Designing a minibinder against an anti-sigma factor antagonist

The target is an anti-sigma factor antagonist from Eubacteriales, or possibly one domain of it.

Target sequence: MPVETQLNVKTRDAGGKTLIFDLSGDLTRQGEEEMISSYTLASRRGTIKFIYNFARVGDINSTGIAILIGIISEARKSNNQKIIVCNLNPHYEKVFKMVGLPKYIEIVSEEKQALEDRV

Starting binder sequence: SESERDERRARRLILFIEIVRERLKATGDEEKREYLKALIREGEEELVELLRAFRDAGDEGTLEFLLARYAQLTGDERAVRRVVARVEQ

Predicted complex (target, then binder):
């Protein structure tokens, strides 16, 4: 039985009010505080572009997606914030699309694409 | 507080379930529908655990509010009754 790995969030400042969130571990209930607190701090500090890097994320369950949806909901209230997700494995890319997340966020393959200035 | 965090967790789960249920209504592919149903069930399991915590703490106001929210957003009496029954177990 696989053991759930604690979620860790590390940030990298990419300039232009853009922050990269390097996620590692499992995106489940236990990751809520790290996800929410890092988003909230960045939002209060004026971040406009939020890039979530999933390269080191293991399992994602329904609660993990709900956490992300909560962040998306808050970002939409701010009117000027953009959420971008990159480096999803094919399974979770399919899941995110099936749930309908592309209506609310941009999903790109790699971090380089997330950093590009797109209209 | 832990109670405030639990309430926010429950609200996020309710929103997640609403979004997935809307996708389920729009999806005709049975394989995709079965997967979306499994996501809803997983989310409801977590929701029930949170609701039980409010019941056990005697916080009937928050429990009733969250159940009403769930009923309002899903519009599905059968789903609401299922959740209520599990909370009462």

All structures and binding effects described here are computed, and none has been measured.

Round 1 makes the changes F16Y, I19M, R23Q and R78E. In the starting binder's first helix, Phe16 packs against the target's Ser62, Ile65, Ala66 and Ile69, Ile19 touches Ile69, and Arg23 lies against Val99 and Gly100 while hydrogen bonding to the Met98 backbone. Binder Arg78 makes no lasting contact. The set appears beneficial to predicted binding and becomes the working design. Tyr16 keeps the ring's packing and adds a hydrogen bond to the target's Ser62, while Gln23 gives up the backbone bond. Met19 reaches beyond the target's Ile69 to Val99, Leu101 and Tyr104. A longer, flexible side chain plausibly covers this hydrophobic patch better, though no single change can take the credit.

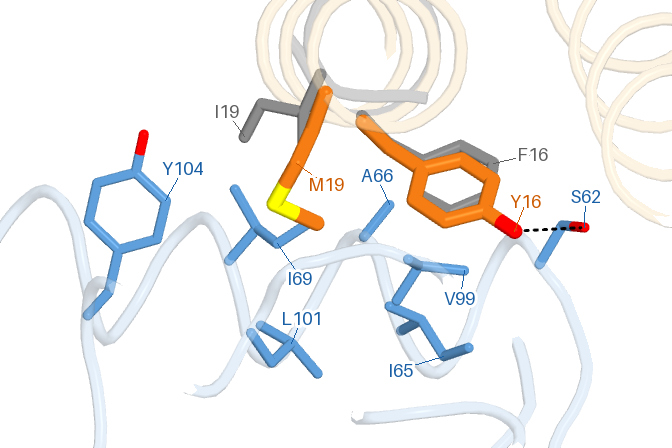
F16Y and I19M near the target's Ser62, Ile69, Leu101 and Tyr104, with old side chains gray, new ones orange and target residues blue. These views use one predicted model apiece and draw its polar contacts as dashes; only those that persist from model to model count as bonds in the text.

Round 2 tries L13A and M19K. Binder Leu13 rests on the target's Ala66, and Met19 covers the hydrophobic patch. Computed against the working design, the outcome is strongly negative for binding. Ala13 loses its contact. Lys19 still touches the target's Ile69 and hydrogen bonds to Tyr104, but leaves Val99 and Leu101. One hydrogen bond probably cannot repay lost packing and a charge placed among nonpolar groups.

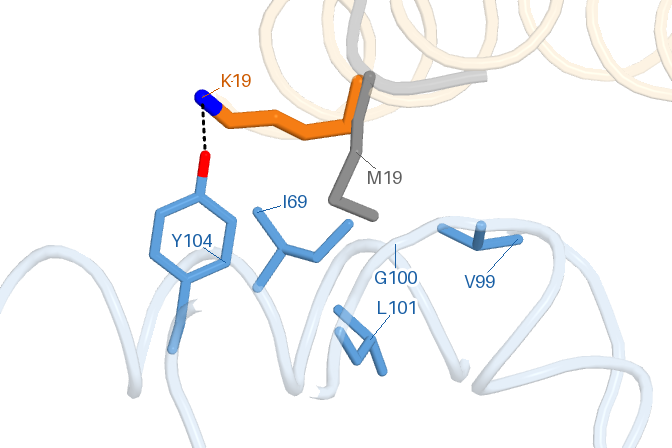
M19K beside the target's Ile69, Val99, Leu101 and Tyr104.

Round 3 introduces Y35D and G43A in the binder's second helix. Tyr35 lies on the target's Val95 and Met98, and Gly43 has no stable contact. The pair is predicted to render the binder more potent at binding, and both changes are kept. Asp35 forms a salt bridge with the target's Lys94 and still touches Met98, while Ala43 makes a backbone hydrogen bond with the target's Ser62. The charge pairing may help, as may alanine's greater tendency to form a helix.

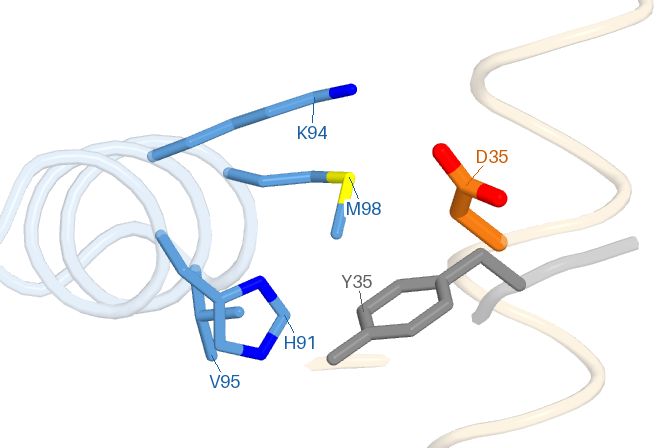
Y35D among the target's His91, Lys94, Val95 and Met98.

Round 4 combines R5Y, R12M and V20L. Binder Arg5 grazes the target's Glu32, Arg12 forms a salt bridge with Glu32 and packs against Ala66 and Gly70, and Val20 touches Val99. The model classes the combination as affinity-reducing, and it is dropped. Tyr5 hardly engages the target, and Leu20 keeps the same partner. Met12 packs well but cannot pair with a charge, and the salt bridges from binder Glu2 and Asp6 to the target's Arg29 also disappear. These losses may outweigh a new bridge from binder Arg8 to Glu32.

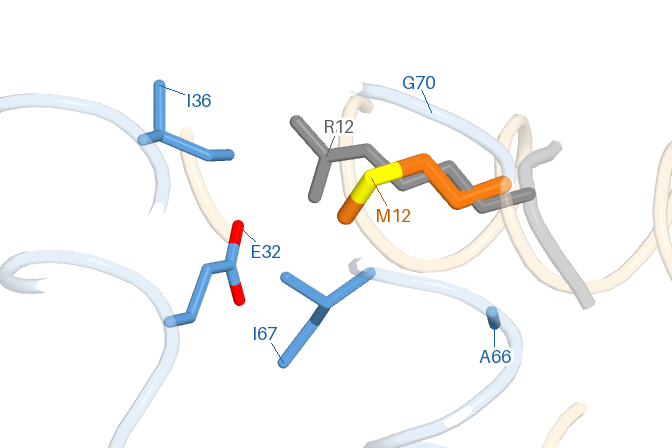
R12M near the target's Glu32, Ala66, Ile67 and Gly70.

Round 5 tests Y16M, Q23R, D35W and L36W. Binder Tyr16 now spans the target's Ser62, Ile65, Ile69 and Val99, and Gln23 lies on Val99 and Gly100. Binder Asp35 pairs with Lys94 and, like Leu36, touches Met98. The model says these changes greatly weaken the interface. Met16 misses the target's Ile65 and Val99, and Trp35 trades the salt bridge for packing on His91 and Val95. Arg23 regains its bond to the target's Met98 backbone, and Trp36 finds no new partner. Losing both the ring at 16 and the acid at 35 is a likely cost.

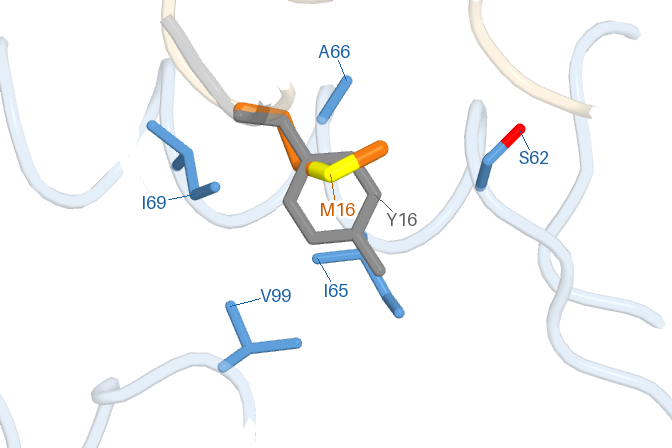
Y16M against the target's Ser62, Ile65, Ala66, Ile69 and Val99.

Round 6 makes Y16F, M19I and K32S. Binder Tyr16 and Met19 flank the target's Ile69, and Lys32 leans on Met98. In the prediction, the set appears detrimental to binding. Phe16 touches the target's Ala66 in place of Val99, Ile19 reaches only Ile69, and Ser32 scarcely meets Met98. This supports the value of Tyr16 and Met19, although the shortening at 32 may contribute.

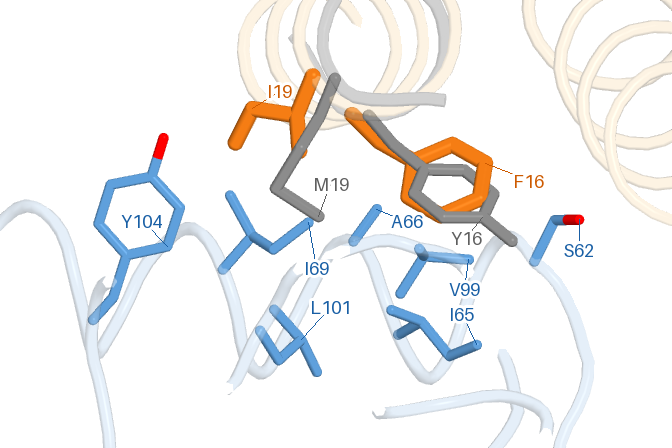
Y16F and M19I near the target's Ile65, Ile69, Val99, Leu101 and Tyr104.

Round 7 alters the second helix with D35E, L39R, E42K and E46L. Binder Asp35 pairs with the target's Lys94, Leu39 packs against Val95, and Glu42 and Glu46 hydrogen bond to Ser62 and Thr63, respectively. Relative to the working design, the computed outcome is strongly negative. The variant has no reliable placement on the target, so its contacts cannot be read. Arginine is presumably a poor partner for Val95, and the new positive charges may repel the target's Lys94.

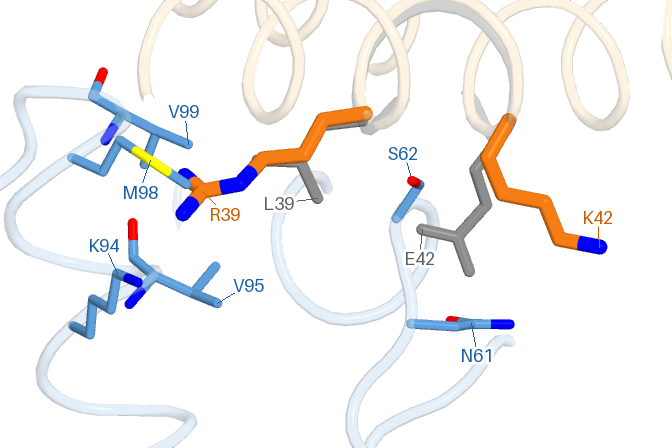
L39R and E42K, laid onto the earlier pose, near the target's Ser62, Lys94 and Val95.

Round 8 brings M19L, V20W, Q23N and L39Y. Binder Met19 touches the target's Ile69, Leu101 and Tyr104, Val20 and Gln23 meet Val99, and Leu39 meets Val95. The changes render the binder far less potent in the model, which cannot settle on a bound arrangement. Large rings at 20 and 39 may crowd places that suit smaller aliphatic side chains.

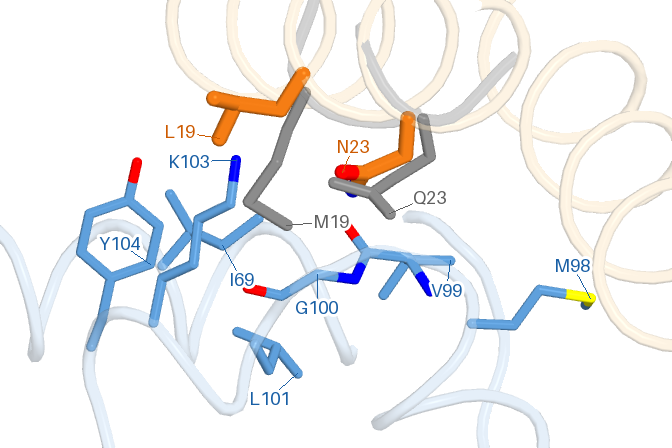
M19L and Q23N, laid onto the earlier pose, near the target's Ile69, Val99, Gly100 and Leu101.

Round 9 pairs E2A with L13Y. Binder Glu2 forms a salt bridge with the target's Arg29, and Leu13 sits on Ser62 and Ala66. The pair is computed to be affinity-reducing. Tyr13 hydrogen bonds to the target's Thr63, but binder Glu46 loses its own bond there. Ala2 makes no contact, and the bridges from binder Asp6 and Asp35 vanish, though Glu46 picks up Arg29. The new bond seems to come at the expense of existing polar contacts.

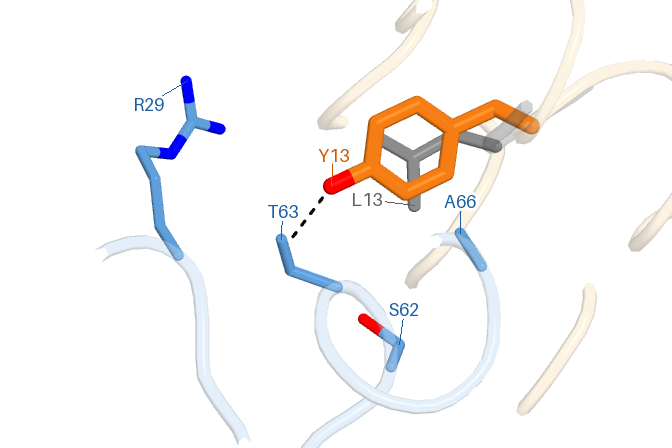
L13Y near the target's Arg29, Ser62, Thr63 and Ala66.

Round 10 tries L13N and A43N. Binder Leu13 packs against the target's Ser62 and Ala66, and the Ala43 backbone bonds to Ser62. The model says the pair weakens the interface. Neither asparagine holds a contact, and the binder shifts, losing its salt bridges to the target's Arg29. Asparagine is polar and a poor helix former, which may unsettle the fit around Ser62.

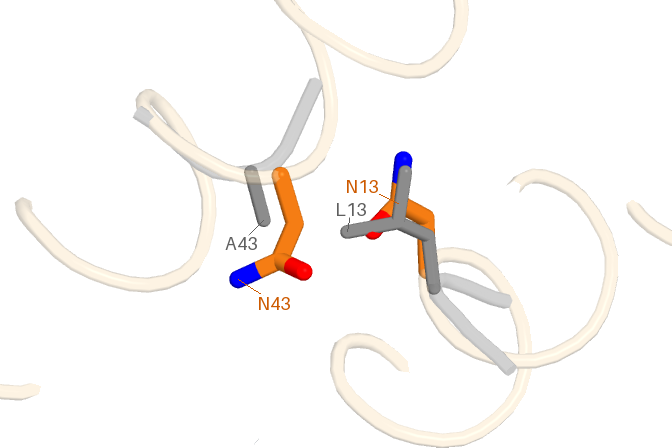
L13N and A43N, with the old binder laid onto the new pose and no target residue close enough to draw.

Round 11 tests L15K, M19R, V20I and D35Q. Binder Leu15 brushes the target's Ile69, Met19 covers the patch around Leu101, Val20 touches Val99, and Asp35 pairs with Lys94. The set appears detrimental to modelled binding. Lys15 makes no lasting contact, and Ile20 stays on Val99. Arg19, like the earlier lysine, bonds to the target's Tyr104 but leaves Leu101, and neutral Gln35 loses the salt bridge. The changes at 19 and 35 are the likeliest causes.

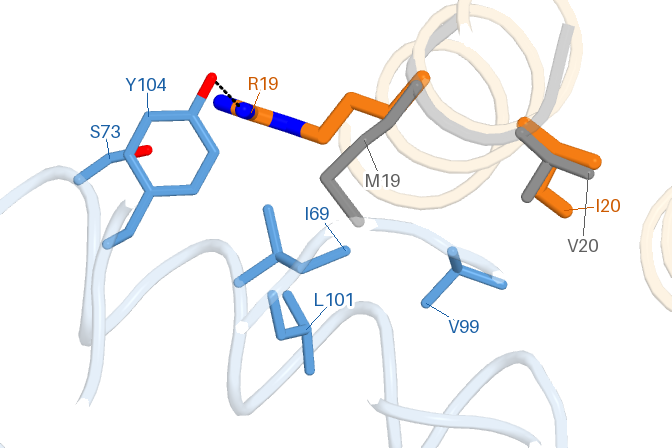
M19R and V20I near the target's Ile69, Val99, Leu101 and Tyr104.

Round 12 combines R12I, Y16I, V20W and L36I. Binder Arg12 pairs with the target's Glu32, Tyr16 lies across Ile65 and Ile69, Val20 touches Val99, and Leu36 touches Met98. The computed comparison with the working design is strongly negative, and no dependable complex emerges. Removing a salt bridge and the central ring could explain this, as could the bulk of Trp20.

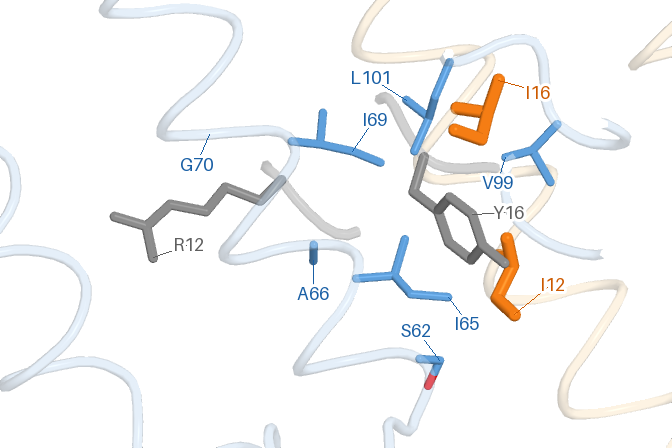
Y16I and R12I near the target's Ile65, Ala66, Ile69 and Gly70.

Round 13 makes L15P, M19V and L39E. Binder Leu15 skims the target's Ile69, Met19 extends to Leu101 and Tyr104, and Leu39 rests on Val95. These changes are predicted to render the binder much less potent, and its position on the target becomes uncertain. Proline probably disrupts the first helix, valine is likely too short for the patch, and glutamate puts a charge beside a nonpolar partner.

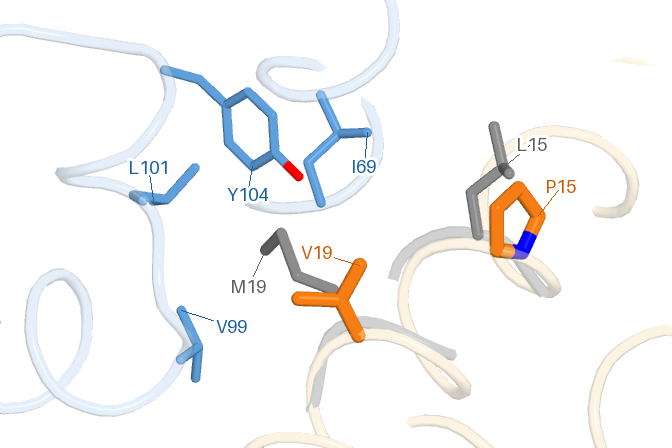
M19V and L15P, laid onto the earlier pose, near the target's Ile69, Leu101 and Tyr104.

Round 14 introduces L15I, V20I and D35E. Binder Leu15 is in only marginal contact with the target's Ile69, Val20 touches Val99, and Asp35 meets Lys94 and Met98. The model rates the set affinity-enhancing, and it becomes the working design. Ile15 now packs against Ile69, while Ile20 and Glu35 keep their predecessors' partners. Each change preserves the chemistry of its position, so the gain may come from a closer fit.

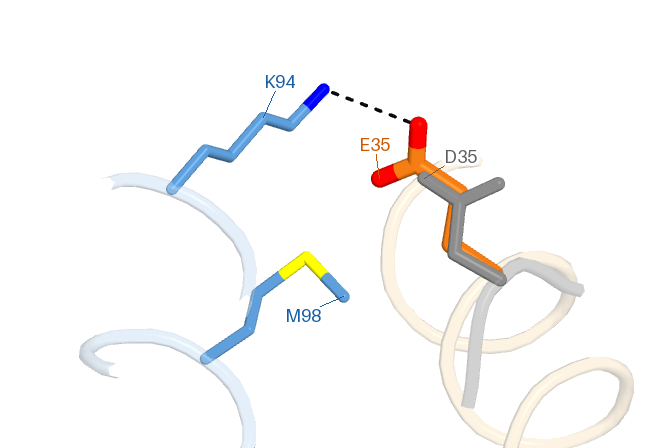
D35E beside the target's Lys94 and Met98.

Round 15 tries I15L, K32R and E77P. Binder Ile15 touches the target's Ile69, Lys32 touches Met98, and Glu77, in the fourth helix, has no steady partner. The model leaves the interface about as strong as before, and the working design stands. Leu15 again only brushes Ile69, Arg32 keeps Met98, and Pro77 makes no contact. Ile15 alone therefore seems unlikely to explain the previous gain.

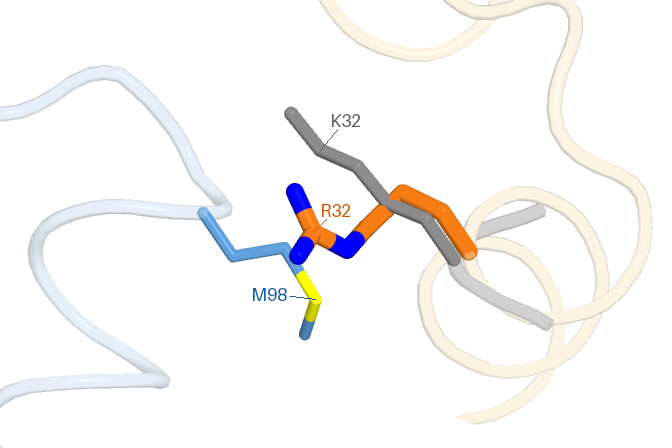
K32R beside the target's Met98.

Round 16 tests K25R, E35D and L67I. Of these binder residues, only Glu35 engages the target, at Lys94 and Met98. The set appears inconsequential for predicted binding and is not kept. Asp35 makes the same contacts, and the other two still make none, suggesting that the charge at 35 matters more than the length. By elimination, Ile20 may account for the gain in round 14, but it is never tested alone.

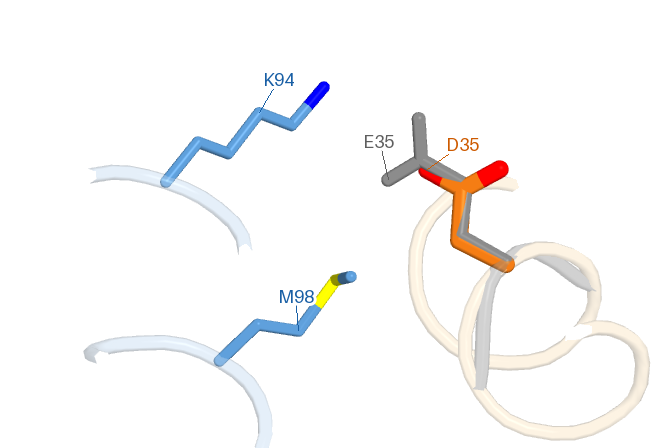
E35D beside the target's Lys94 and Met98.

Round 17 makes T27A, in a binder loop, and E60L, in the third helix. Neither original residue holds a target contact. Computed against the working design, the outcome is flat, and the pair is set aside. The replacements also stay off the target. Binder Lys32 and Glu42 lose their packing on Met98 and Ser62, which suggests that those contacts contribute little.

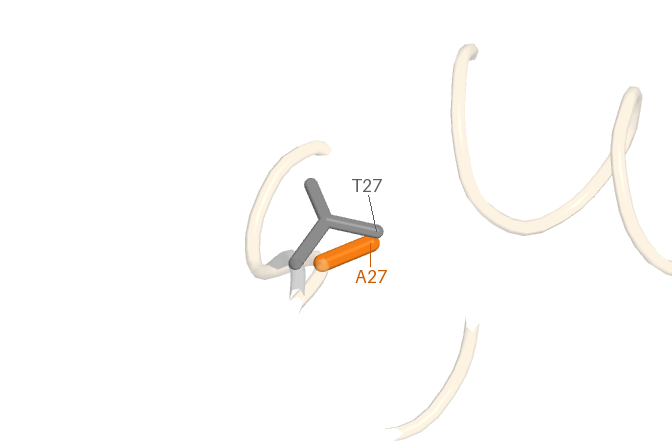
T27A, with no target residue close enough to draw.

Round 18 combines Q23T, K32H and E42M. Binder Gln23 lies on the target's Val99 and Gly100, Lys32 touches Met98, and Glu42 hydrogen bonds to Ser62. The changes are expected to render the binder less potent. Thr23 exchanges its packing for a bond to the Val99 backbone, and His32 and Met42 only graze their partners. Binder Ala43 also loses its bond to Ser62, so several small losses may add up.

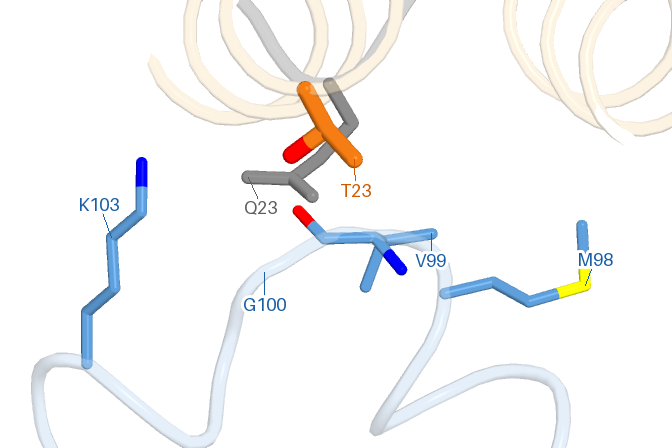
Q23T near the target's Met98, Val99, Gly100 and Lys103.

Round 19 pairs A38Q with E42N. Binder Ala38 has no lasting contact, and Glu42 bonds to and packs against the target's Ser62. The pair is modelled as affinity-neutral and is not adopted. Gln38 finds no partner, and Asn42 hardly reaches Ser62. The hydrogen bond from Glu42 thus seems dispensable, and its loss alone probably does not explain the previous result.

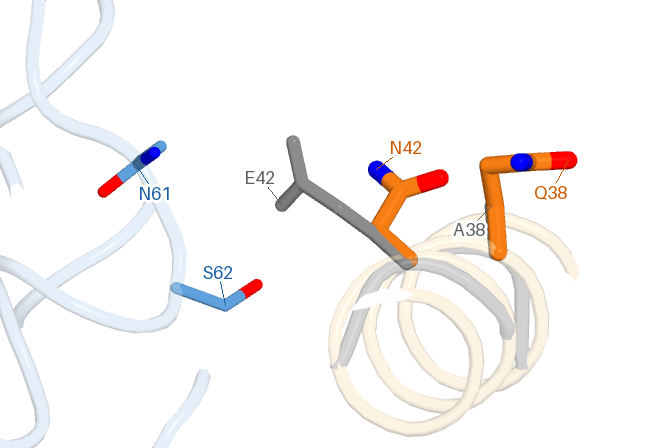
E42N and A38Q, shown with the target's Asn61 and Ser62.

The best design is that of round 14, which carries L15I, F16Y, I19M, V20I, R23Q, Y35E, G43A and R78E. It is predicted to bind far better than the starting binder, and its interface is modelled with confidence.

Final binder sequence: SESERDERRARRLIIYIEMIREQLKATGDEEKREELKALIREAEEELVELLRAFRDAGDEGTLEFLLARYAQLTGDEEAVRRVVARVEQ

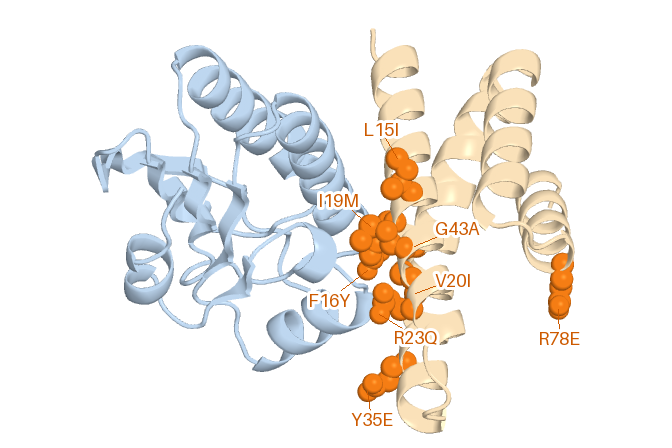
The final complex, with the target pale blue, the binder pale orange and side chains that differ from the start as orange spheres.

The predictions favor a binder whose first two helices cover the target's hydrophobic surface around Ile65, Ile69, Val95, Met98, Val99 and Leu101. At the center, they favor an aromatic ring at binder position 16, tyrosine in the best design, and a long, uncharged methionine at 19 that reaches the target's Leu101 and Tyr104. Medium-sized aliphatic side chains suit binder positions 13, 15, 20, 36 and 39, with glutamine at 23 and alanine at 43.

Around this center, the predictions favor complementary charges: acids at binder positions 2 and 6 for the target's Arg29, arginine at 12 for Glu32, and either acid at 35 for Lys94. They disfavor variants with a charge at binder position 19 or 39, tryptophan at 20, proline at 15, or no ring at 16. Because changes are always tested in groups, each of these preferences remains an inference.